User: The target is a BRCT domain-containing protein from Xanthomonadales, and the chain shown may be just one domain of it. BRCT domains are best known from proteins that handle DNA damage. The binder is a 68-residue minibinder.
Target sequence: MPSEKVTRILTKRGLPDADIAAMSEAQAWDYVYATEPPKREKGLEVCFTGFADAEKAELVAMARQANMTVVTRVTVSLFILCAGPAPGAAKIKHATAQGARIVSREQLEEFIQTGEISA
Starting binder: PPTFEDLTPEQQHRLREEGLPEEYANVLARLGDLADEAIDELFRVFDESDDDDEEDELYAELERRAAA

The predicted pose of the binder on its target:
């Protein structure tokens, strides 16, 4: 049976206890690395654009409480660009070009609560 | 037209470390010998501000330089 540390990781990835218990320590770590999402030392990246400073501060706090990483610019790793009424043209252009999701405040709030973004 | 691949290895590394979008890389590549100064200016703006208008103005200026 593999160690408690790697067992917790595999449980969070959805493996049944019986499958984990059948693994050696080496097999368990091989599975963890084979199924590891792209390396992230931080949560999913969100950038805010087009909000007044006070509203932006509220949204940043909400995103951080949800364990998201708030960034100040569109990066290649950006998951969500949350756009207010007056979004930056460069940010919209770059997010669109690389396929990041561009969402409203309400859509971001729904994602934080449910893990889904409404169509 | 010049693209990210036409930048020097050092310039490519700087842009990758920051995760800059392809659109910035392509504009910077078109600047040729002027690219290093533009990269420095871009990172200075990003470090000092998250102002959308300041970024929009800088990107427009970079495109003007690349077209000249």
């Amino acid at each position: 049976m593999p160690s408690e540390k790697v067992t917790r990781i595999l449980t969070k990835r959805g493996l049944p206890d019986a499958d984990i218990a059948a693994m050696s320590e080496a097999q368990a770590w091989d599975y963890v690395y084979a199924t590891e999402p792209p390396k992230r030392e931080k949560g999913l990246e969100v950038c805010f654009t087009g909000f007044a400073d006070a509203e932006k501060a509220e949204l940043v706090a909400m995103a951080r409480q949800a364990n998201m990483t708030v960034v100040t610019r569109v990066t290649v790793s950006l998951f969500i660009l949350c756009a207010g009424p007056a979004p930056g043209a460069a940010k919209i252009k770059h997010a669109t070009a690389q396929g990041a999701r561009i969402v409203s405040r309400e859509q971001l709030e729904e994602f934080i609560q449910t893990g889904e973004i409404s169509a | 037209p010049p693209t990210f691949e036409d930048l020097t290895p050092e310039q490519q590394h700087r842009l990758r470390e920051e995760g800059l979008p392809e659109e910035y890389a392509n504009v910077l590549a078109r600047l040729g010998d002027l690219a290093d100064e533009a990269i420095d200016e871009l990172f200075r703006v990003f470090d000092e501000s998250d102002d959308d208008d300041e970024e929009d103005e800088l990107y427009a200026e970079l495109e003007r330089r690349a077209a000249a």
What does the target's site look like, and how does the starting binder sit on it?

Model: The site is rich in positive charge: the target's K5, K42, K56, R73, K91 and K93 all lie on it, with H94 nearby. Between them are nonpolar or aromatic spots such as W29, Y33, V74 and V76, and a small-residue stretch from G88 to A90. In the starting pose, the binder's E18 pairs with R73, D50 with K56, and D52 and E55 with K91. D56 hydrogen-bonds through its side chain to the backbone of A89 and A90. P21, E23, Y24 and Y59 gather around H94. Poses and binding changes alike come from a computer model judging predicted interfaces; nothing here is measured.

User: Trial 1 is G19E/P21D. G19, in a loop, shares a backbone-to-backbone hydrogen bond with the target's V76, and P21 sits against V74 and H94. Could G19E/P21D weaken the interaction with the target?

Model: Yes, it likely weakens it, and by a lot. The model settles on no reliable placement for either new residue, so there are no new contacts to read. One plausible reason is that D21 puts a charge where proline met nonpolar V74. The starting design remains the best design so far.

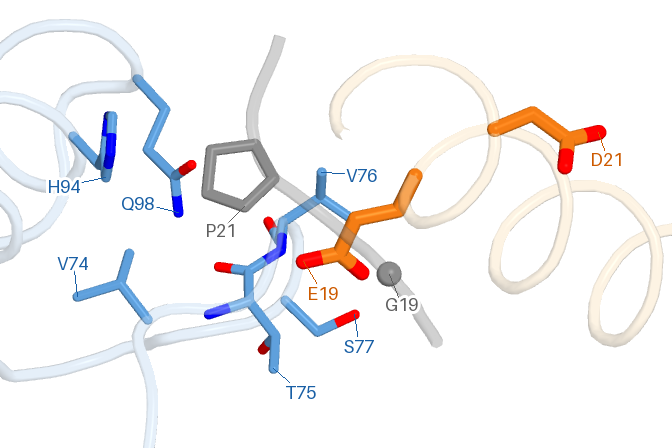
G19E/P21D laid onto the earlier pose, with old side chains gray, new ones orange and target residues, including V74, V76 and H94, blue. Only one of the repeated predictions is pictured each time, with dashes for its possible hydrogen bonds; the text follows the consensus of the predictions, so the two can differ.

User: Trial 2 is Y24H/D56M. Y24, on helix 2, lies against H94, while D56, on helix 4, touches G88 and A89 and hydrogen-bonds to the A89 and A90 backbone. Tighter or looser binding after Y24H/D56M?

Model: Looser, by a large predicted margin. Neither H24 nor M56 gets a pose worth trusting. Methionine lacks the carboxylate that D56 uses for its hydrogen bonds, which may be part of the cost. The edits are dropped.

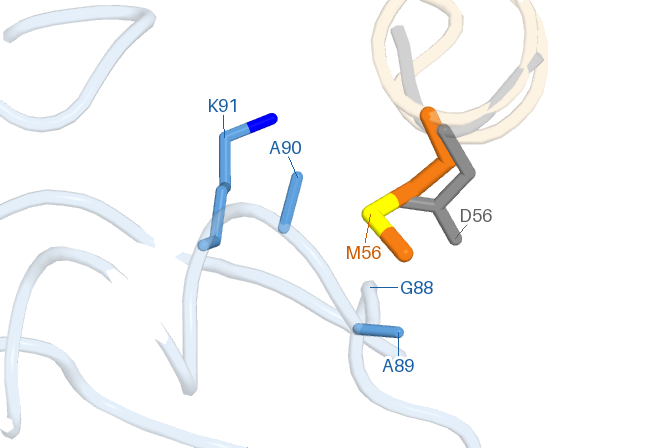
D56M laid onto the earlier pose, beside the target's G88, A89, A90 and K91.

User: Trial 3 is P21E/Y59H. P21 meets V74 and H94, and Y59, on helix 4, rests on K93 and H94. Does P21E/Y59H compromise binding relative to the best design so far?

Model: Yes, the prediction is that it compromises it badly. The placements of E21 and H59 are too uncertain to interpret. As with aspartate, glutamate at 21 would bring a charge up to V74, a likely but unproven reason. The starting design still leads.

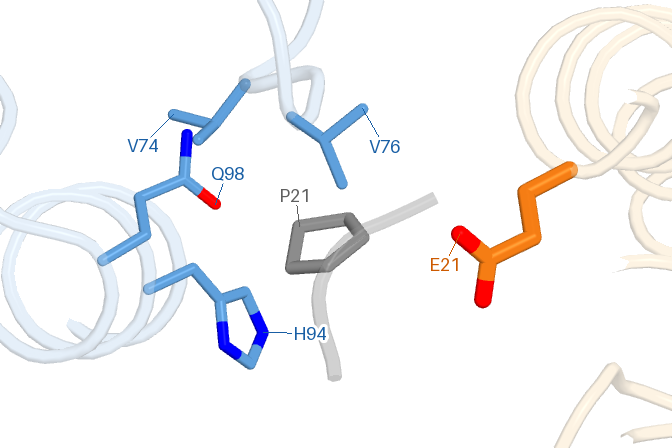
P21E laid onto the earlier pose, near the target's V74, V76, H94 and Q98.

User: Trial 4 is D52N/Y59W. D52, on helix 4, has a salt bridge with K91, hydrogen bonds to T49 and the G88 backbone, and contact with G88 itself. Y59 still covers K93 and H94. How does the D52N/Y59W variant stack up against the best design so far on binding?

Model: Behind it, by a clear predicted margin. The model gives no dependable position for N52 or W59. Asparagine is neutral, so it cannot pair charges with K91, which probably hurts; what the larger tryptophan contributes is unknown. Neither edit is kept.

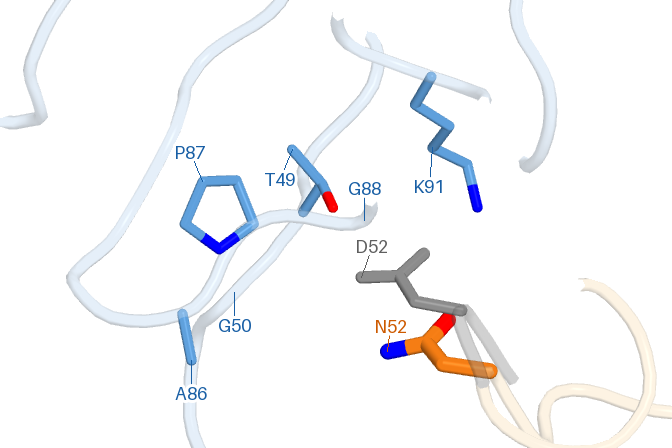
D52N laid onto the earlier pose, with the target's T49, G50, G88 and K91 among the residues drawn.

User: Trial 5 is G19E/L20I. G19 has only its backbone bond to V76, and L20, next to it in the loop, just grazes R73 and V76. Could G19E/L20I weaken the interaction with the target?

Model: Unlikely; it should strengthen it, and by a large margin. E19 keeps the backbone bond to V76 and adds a salt bridge with K42, a hydrogen bond to S77 and contact with T75 and V76, despite sitting near the target's acidic E45. I20 grazes the same two residues as before. The new charge pairing is the likeliest reason, though L20I's share is not isolated. Both edits carry forward, making this the best design so far.

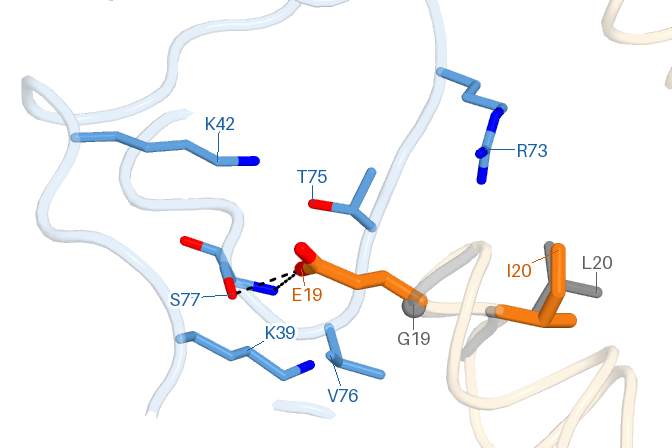
G19E/L20I with the old binder laid onto the new pose, near the target's K39, K42, T75, V76 and S77.

User: Trial 6 is E23R/D50N. In the best design so far, E23 lies against H94, and D50 pairs with K56 and touches T72. Tighter or looser binding after E23R/D50N?

Model: Looser, and the predicted loss is large. No trustworthy arrangement emerges for R23 or N50. Both edits remove negative charge from a binder facing a positive site, which may explain it. E23 and D50 stay.

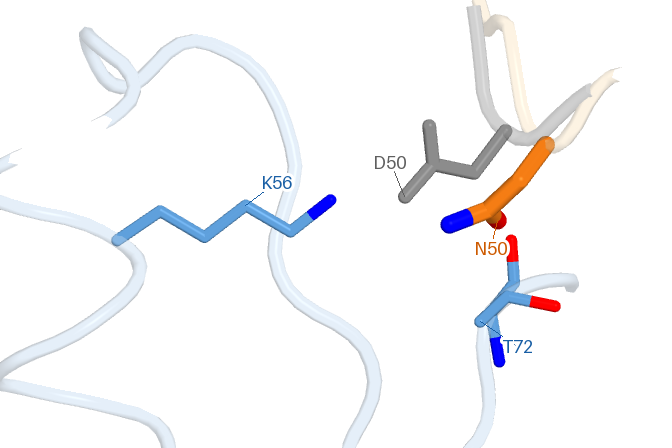
D50N laid onto the earlier pose, beside the target's K56 and T72.

User: Trial 7 is E19Q/D56P. E19 holds K42, S77, T75 and V76, and D56 bonds to the A89 and A90 backbone. Does E19Q/D56P compromise binding relative to the best design so far?

Model: Yes, it is expected to compromise it severely. The poses of Q19 and P56 are both too unsure to read. Glutamine cannot form a salt bridge with K42 and proline cannot replace D56's side-chain hydrogen bonds, so either could be to blame. The best design so far is unchanged.

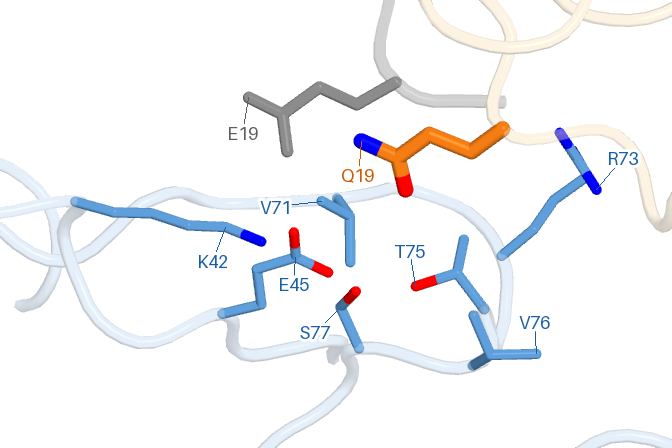
E19Q beside the target's K42, E45, T75, V76 and S77.

User: Trial 8 is E19D/E55G. E19 has the contacts just described, and E55, on helix 4, pairs with K91 and lies against A90. How does the E19D/E55G variant stack up against the best design so far on binding?

Model: Far behind it, by prediction. Again the model cannot place either new residue with confidence. D19 keeps the charge on a shorter side chain, while G55 has no side chain to reach K91; the second loss is the plainer one, but the trial doesn't separate them. Neither edit is adopted.

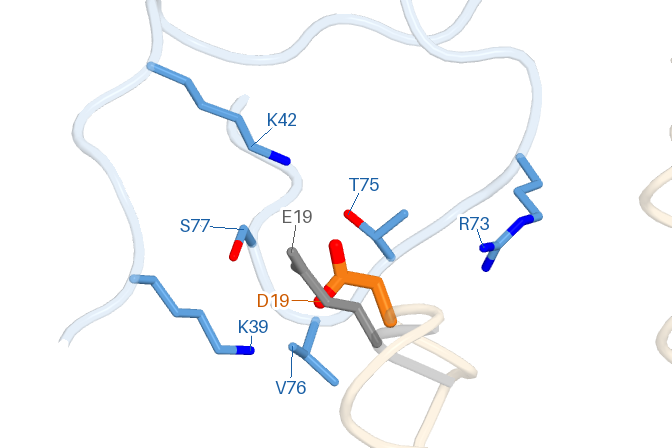
E19D laid onto the earlier pose, near the target's K39, K42, T75, V76 and S77.

User: Trial 9 is E19G/S49A. E19 makes its usual contacts, while S49, in a loop, has no steady contact with the target. Could E19G/S49A weaken the interaction with the target?

Model: Yes, it likely weakens it a great deal. G19 keeps only the backbone bond to V76, and A49 touches the target no more than S49 did. The loss of E19's side chain, and its charge pairing with K42, is therefore the likelier cause. E19 and S49 stay.

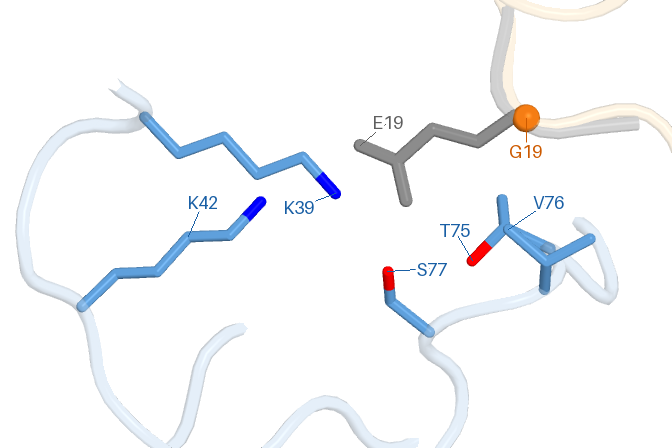
E19G beside the target's K39, K42, T75, V76 and S77.

User: Trial 10 is E10A/D52E. E10, on helix 1, pairs with K5 and touches W29. D52 still pairs with K91 and bonds to T49 and the G88 backbone. Tighter or looser binding after E10A/D52E?

Model: Looser, with a large predicted drop. There is no solid pose for A10 or E52. Alanine gives up the charge facing K5, a probable cost; E52 keeps its charge but is longer, and its effect cannot be singled out. The edits are set aside.

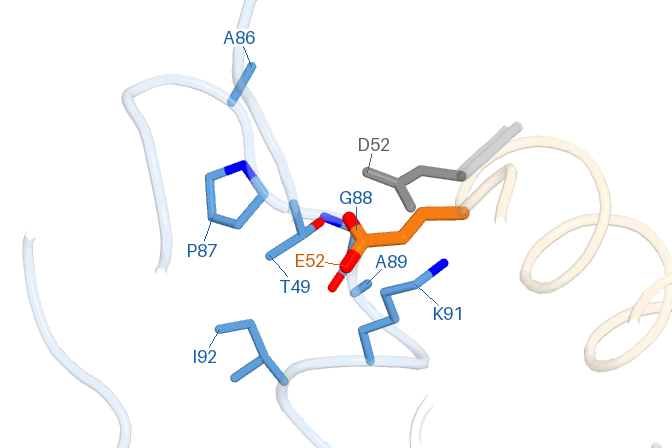
D52E laid onto the earlier pose, with the target's T49, G88, A89 and K91 among the residues drawn.

User: Trial 11 is R14S/E18K. R14, on helix 1, sits near the like-charged K5. E18 pairs with R73 and also bonds to it through its own backbone. Does R14S/E18K compromise binding relative to the best design so far?

Model: Yes, the model expects a clear loss. S14 swaps the like-charge contact for a hydrogen bond to K5, and K18 keeps the backbone bond to R73 but loses the salt bridge. A lysine facing an arginine probably outweighs whatever S14 offers. R14 and E18 remain.

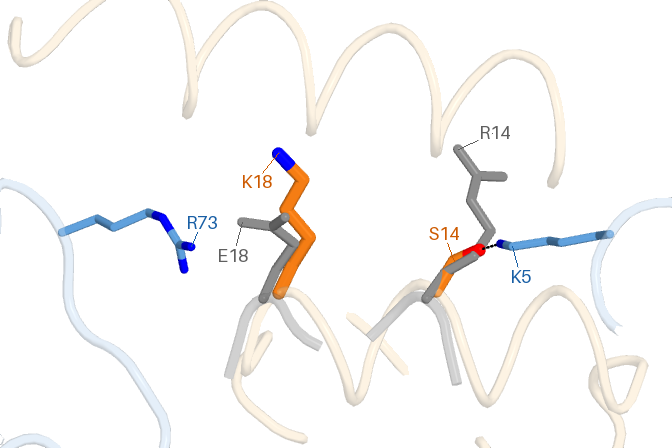
E18K/R14S beside the target's K5 and R73.

User: Trial 12 is P9I/E19G. P9, on helix 1, rests on W29, and E19 holds K42, S77, T75 and V76. How does the P9I/E19G variant stack up against the best design so far on binding?

Model: Well behind it, according to the prediction. I9 on the binder loses steady contact with the target, and G19 keeps only the backbone bond to V76. Elsewhere, H13 gains a hydrogen bond to Y33, but E10 loses its salt bridge with K5. Fewer charge pairs is a reasonable explanation, with P9I's share unresolved. P9 and E19 stay.

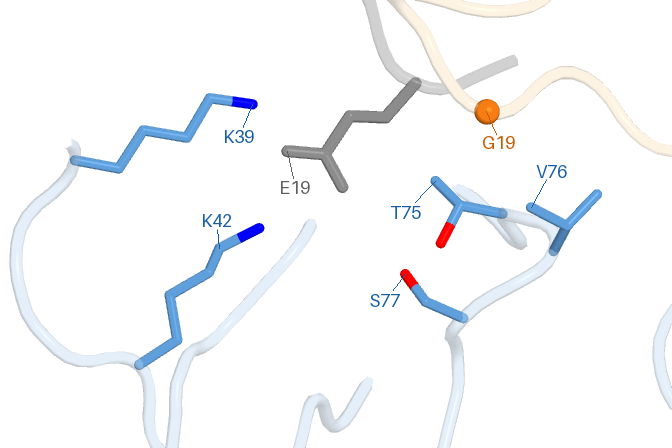
E19G, from the P9I/E19G variant, beside the target's K39, K42, T75, V76 and S77.

User: Trial 13 is D52Q/D56F. D52 pairs with K91 and bonds to T49 and the G88 backbone, and D56 bonds to the A89 and A90 backbone. Could D52Q/D56F weaken the interaction with the target?

Model: Yes, it likely weakens it, by a wide margin. Q52 and F56 are both left without a believable placement. Two acids are gone, and phenylalanine's side chain cannot make D56's hydrogen bonds, so lost polar contacts are a fair guess. Both aspartates are retained.

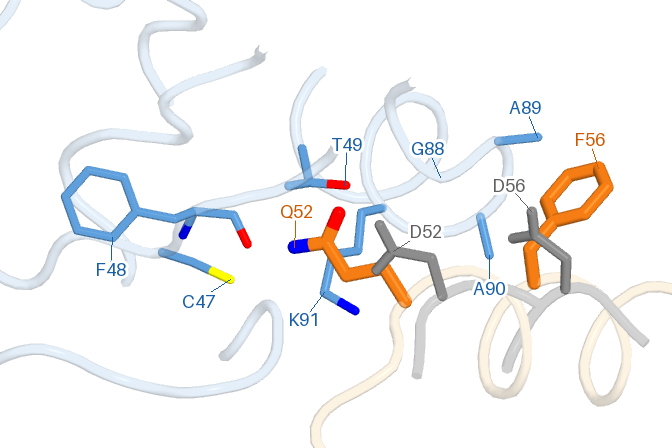
D52Q/D56F laid onto the earlier pose, with the target's T49, G88, A89, A90 and K91 among the residues drawn.

User: Trial 14 is P9M/V45F. P9 rests on W29, and V45, on helix 3, has no steady contact with the target. Tighter or looser binding after P9M/V45F?

Model: Tighter, by a clear predicted margin. M9 touches both W29 and Y33, F45 still makes no steady contact, and D52 loses its bond to the G88 backbone. Methionine's longer nonpolar side chain probably helps it cover both aromatics; F45's part is unknown. Both edits carry forward, giving a new best design so far.

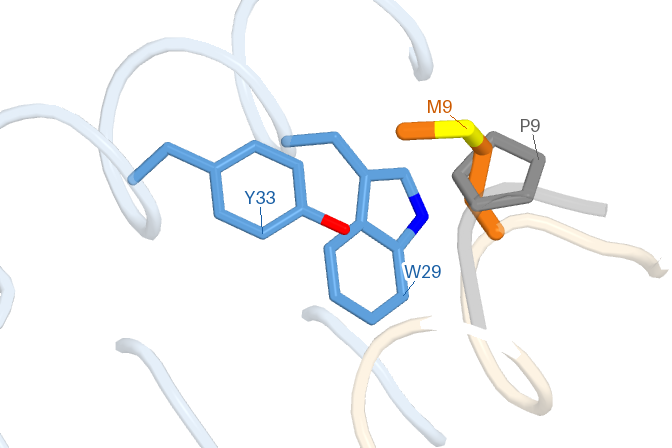
P9M beside the target's W29 and Y33.

User: Trial 15 is E18V/D52F. E18 pairs with R73 and bonds to it through its backbone. D52 pairs with K91 and now bonds to T49 and the G50 backbone. Does E18V/D52F compromise binding relative to the best design so far?

Model: Yes, it is predicted to compromise it heavily. Neither V18 nor F52 has a pose to rely on. Both edits put a nonpolar side chain where an acid faced a positive residue, a likely reason. E18 and D52 stay.

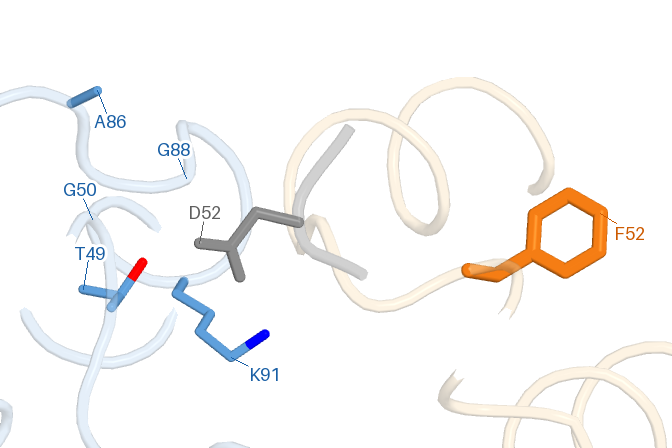
D52F laid onto the earlier pose, near the target's T49, G50, A86, G88 and K91.

User: Trial 16 is R16I/D56E. R16, on helix 1, lies against Y33, and D56 touches A89 and bonds to the A89 and A90 backbone. How does the R16I/D56E variant stack up against the best design so far on binding?

Model: Far behind it, the model predicts. It finds no firm position for I16 or E56. E56 keeps the acid but adds length, which may fit poorly here, and the loss of R16 may matter too; the trial cannot say which. Neither edit is kept.

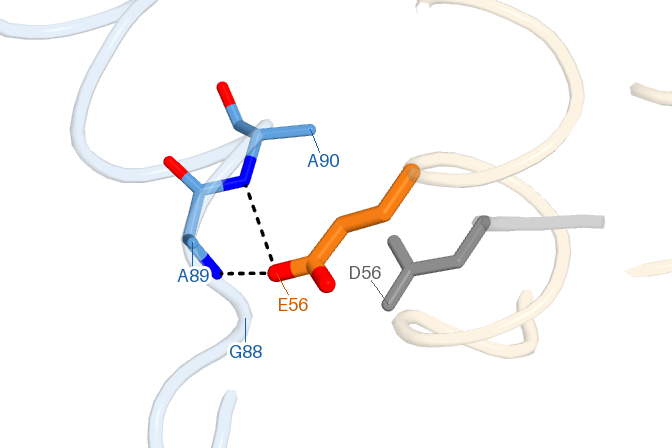
D56E beside the target's G88, A89 and A90.

User: Trial 17 is D50E/D56E. D50 pairs with K56, and D56 has the contacts just described. Could D50E/D56E weaken the interaction with the target?

Model: Yes, it likely weakens it, plainly though not drastically. E50 keeps the salt bridge and touches T72; E56 keeps its backbone bonds and also touches A90. Elsewhere, D52 loses its bond to the G50 backbone. That may contribute, but the contacts don't fully explain the result. D50 and D56 stay.

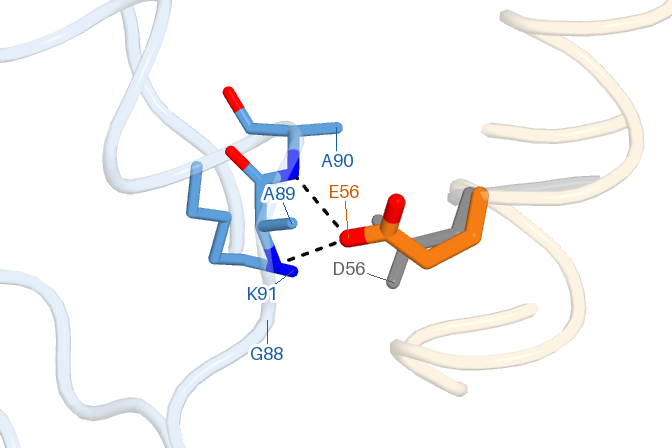
D56E, from the D50E/D56E variant, beside the target's G88, A89, A90 and K91.

User: That was the last trial. Which design comes out on top?

Model: The one from trial 14, which carries P9M, G19E, L20I and V45F. It is predicted to bind far better than the starting design, with a confident modelled interface.
Final binder: PPTFEDLTMEQQHRLREEEIPEEYANVLARLGDLADEAIDELFRFFDESDDDDEEDELYAELERRAAA

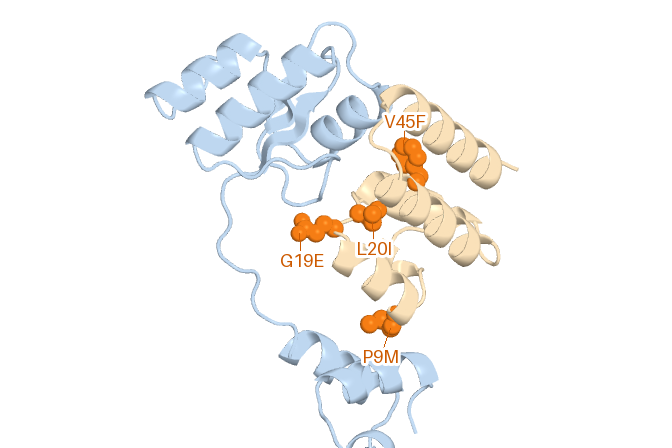
The whole final complex, with the target pale blue, the binder pale orange and the side chains that differ from the start as orange spheres.

User: So what does this target want from a binder?

Model: The predictions favor acids placed opposite its positive residues. Position 19 has the best support: glutamate reaches K39 and K42 in the final pose, and glutamine, aspartate and glycine all fare much worse there, though always alongside another edit. Glutamate alone is not enough, since it also appears in the failed pairing with P21D. Acids are likewise favored at 10 for K5, 18 for R73, 50 for K56, and 52 and 55 for K91.

Length seems to matter as well as charge. At 52, asparagine, glutamate, glutamine and phenylalanine all accompany losses. At 56, aspartate bonds to the A89 and A90 backbone, and methionine, proline, phenylalanine and glutamate all do worse in combination.

At 9, a nonpolar side chain that covers W29 and Y33 looks best: methionine does, while isoleucine loses contact. Around H94, the predictions favor keeping P21, Y24 and Y59. Avoid acids at 21, and avoid bases at 18 and 23, facing a site that is already positive. Because nearly every edit came paired, these are leanings, strongest where several variants agree, and whether any of these designs really binds is unknown.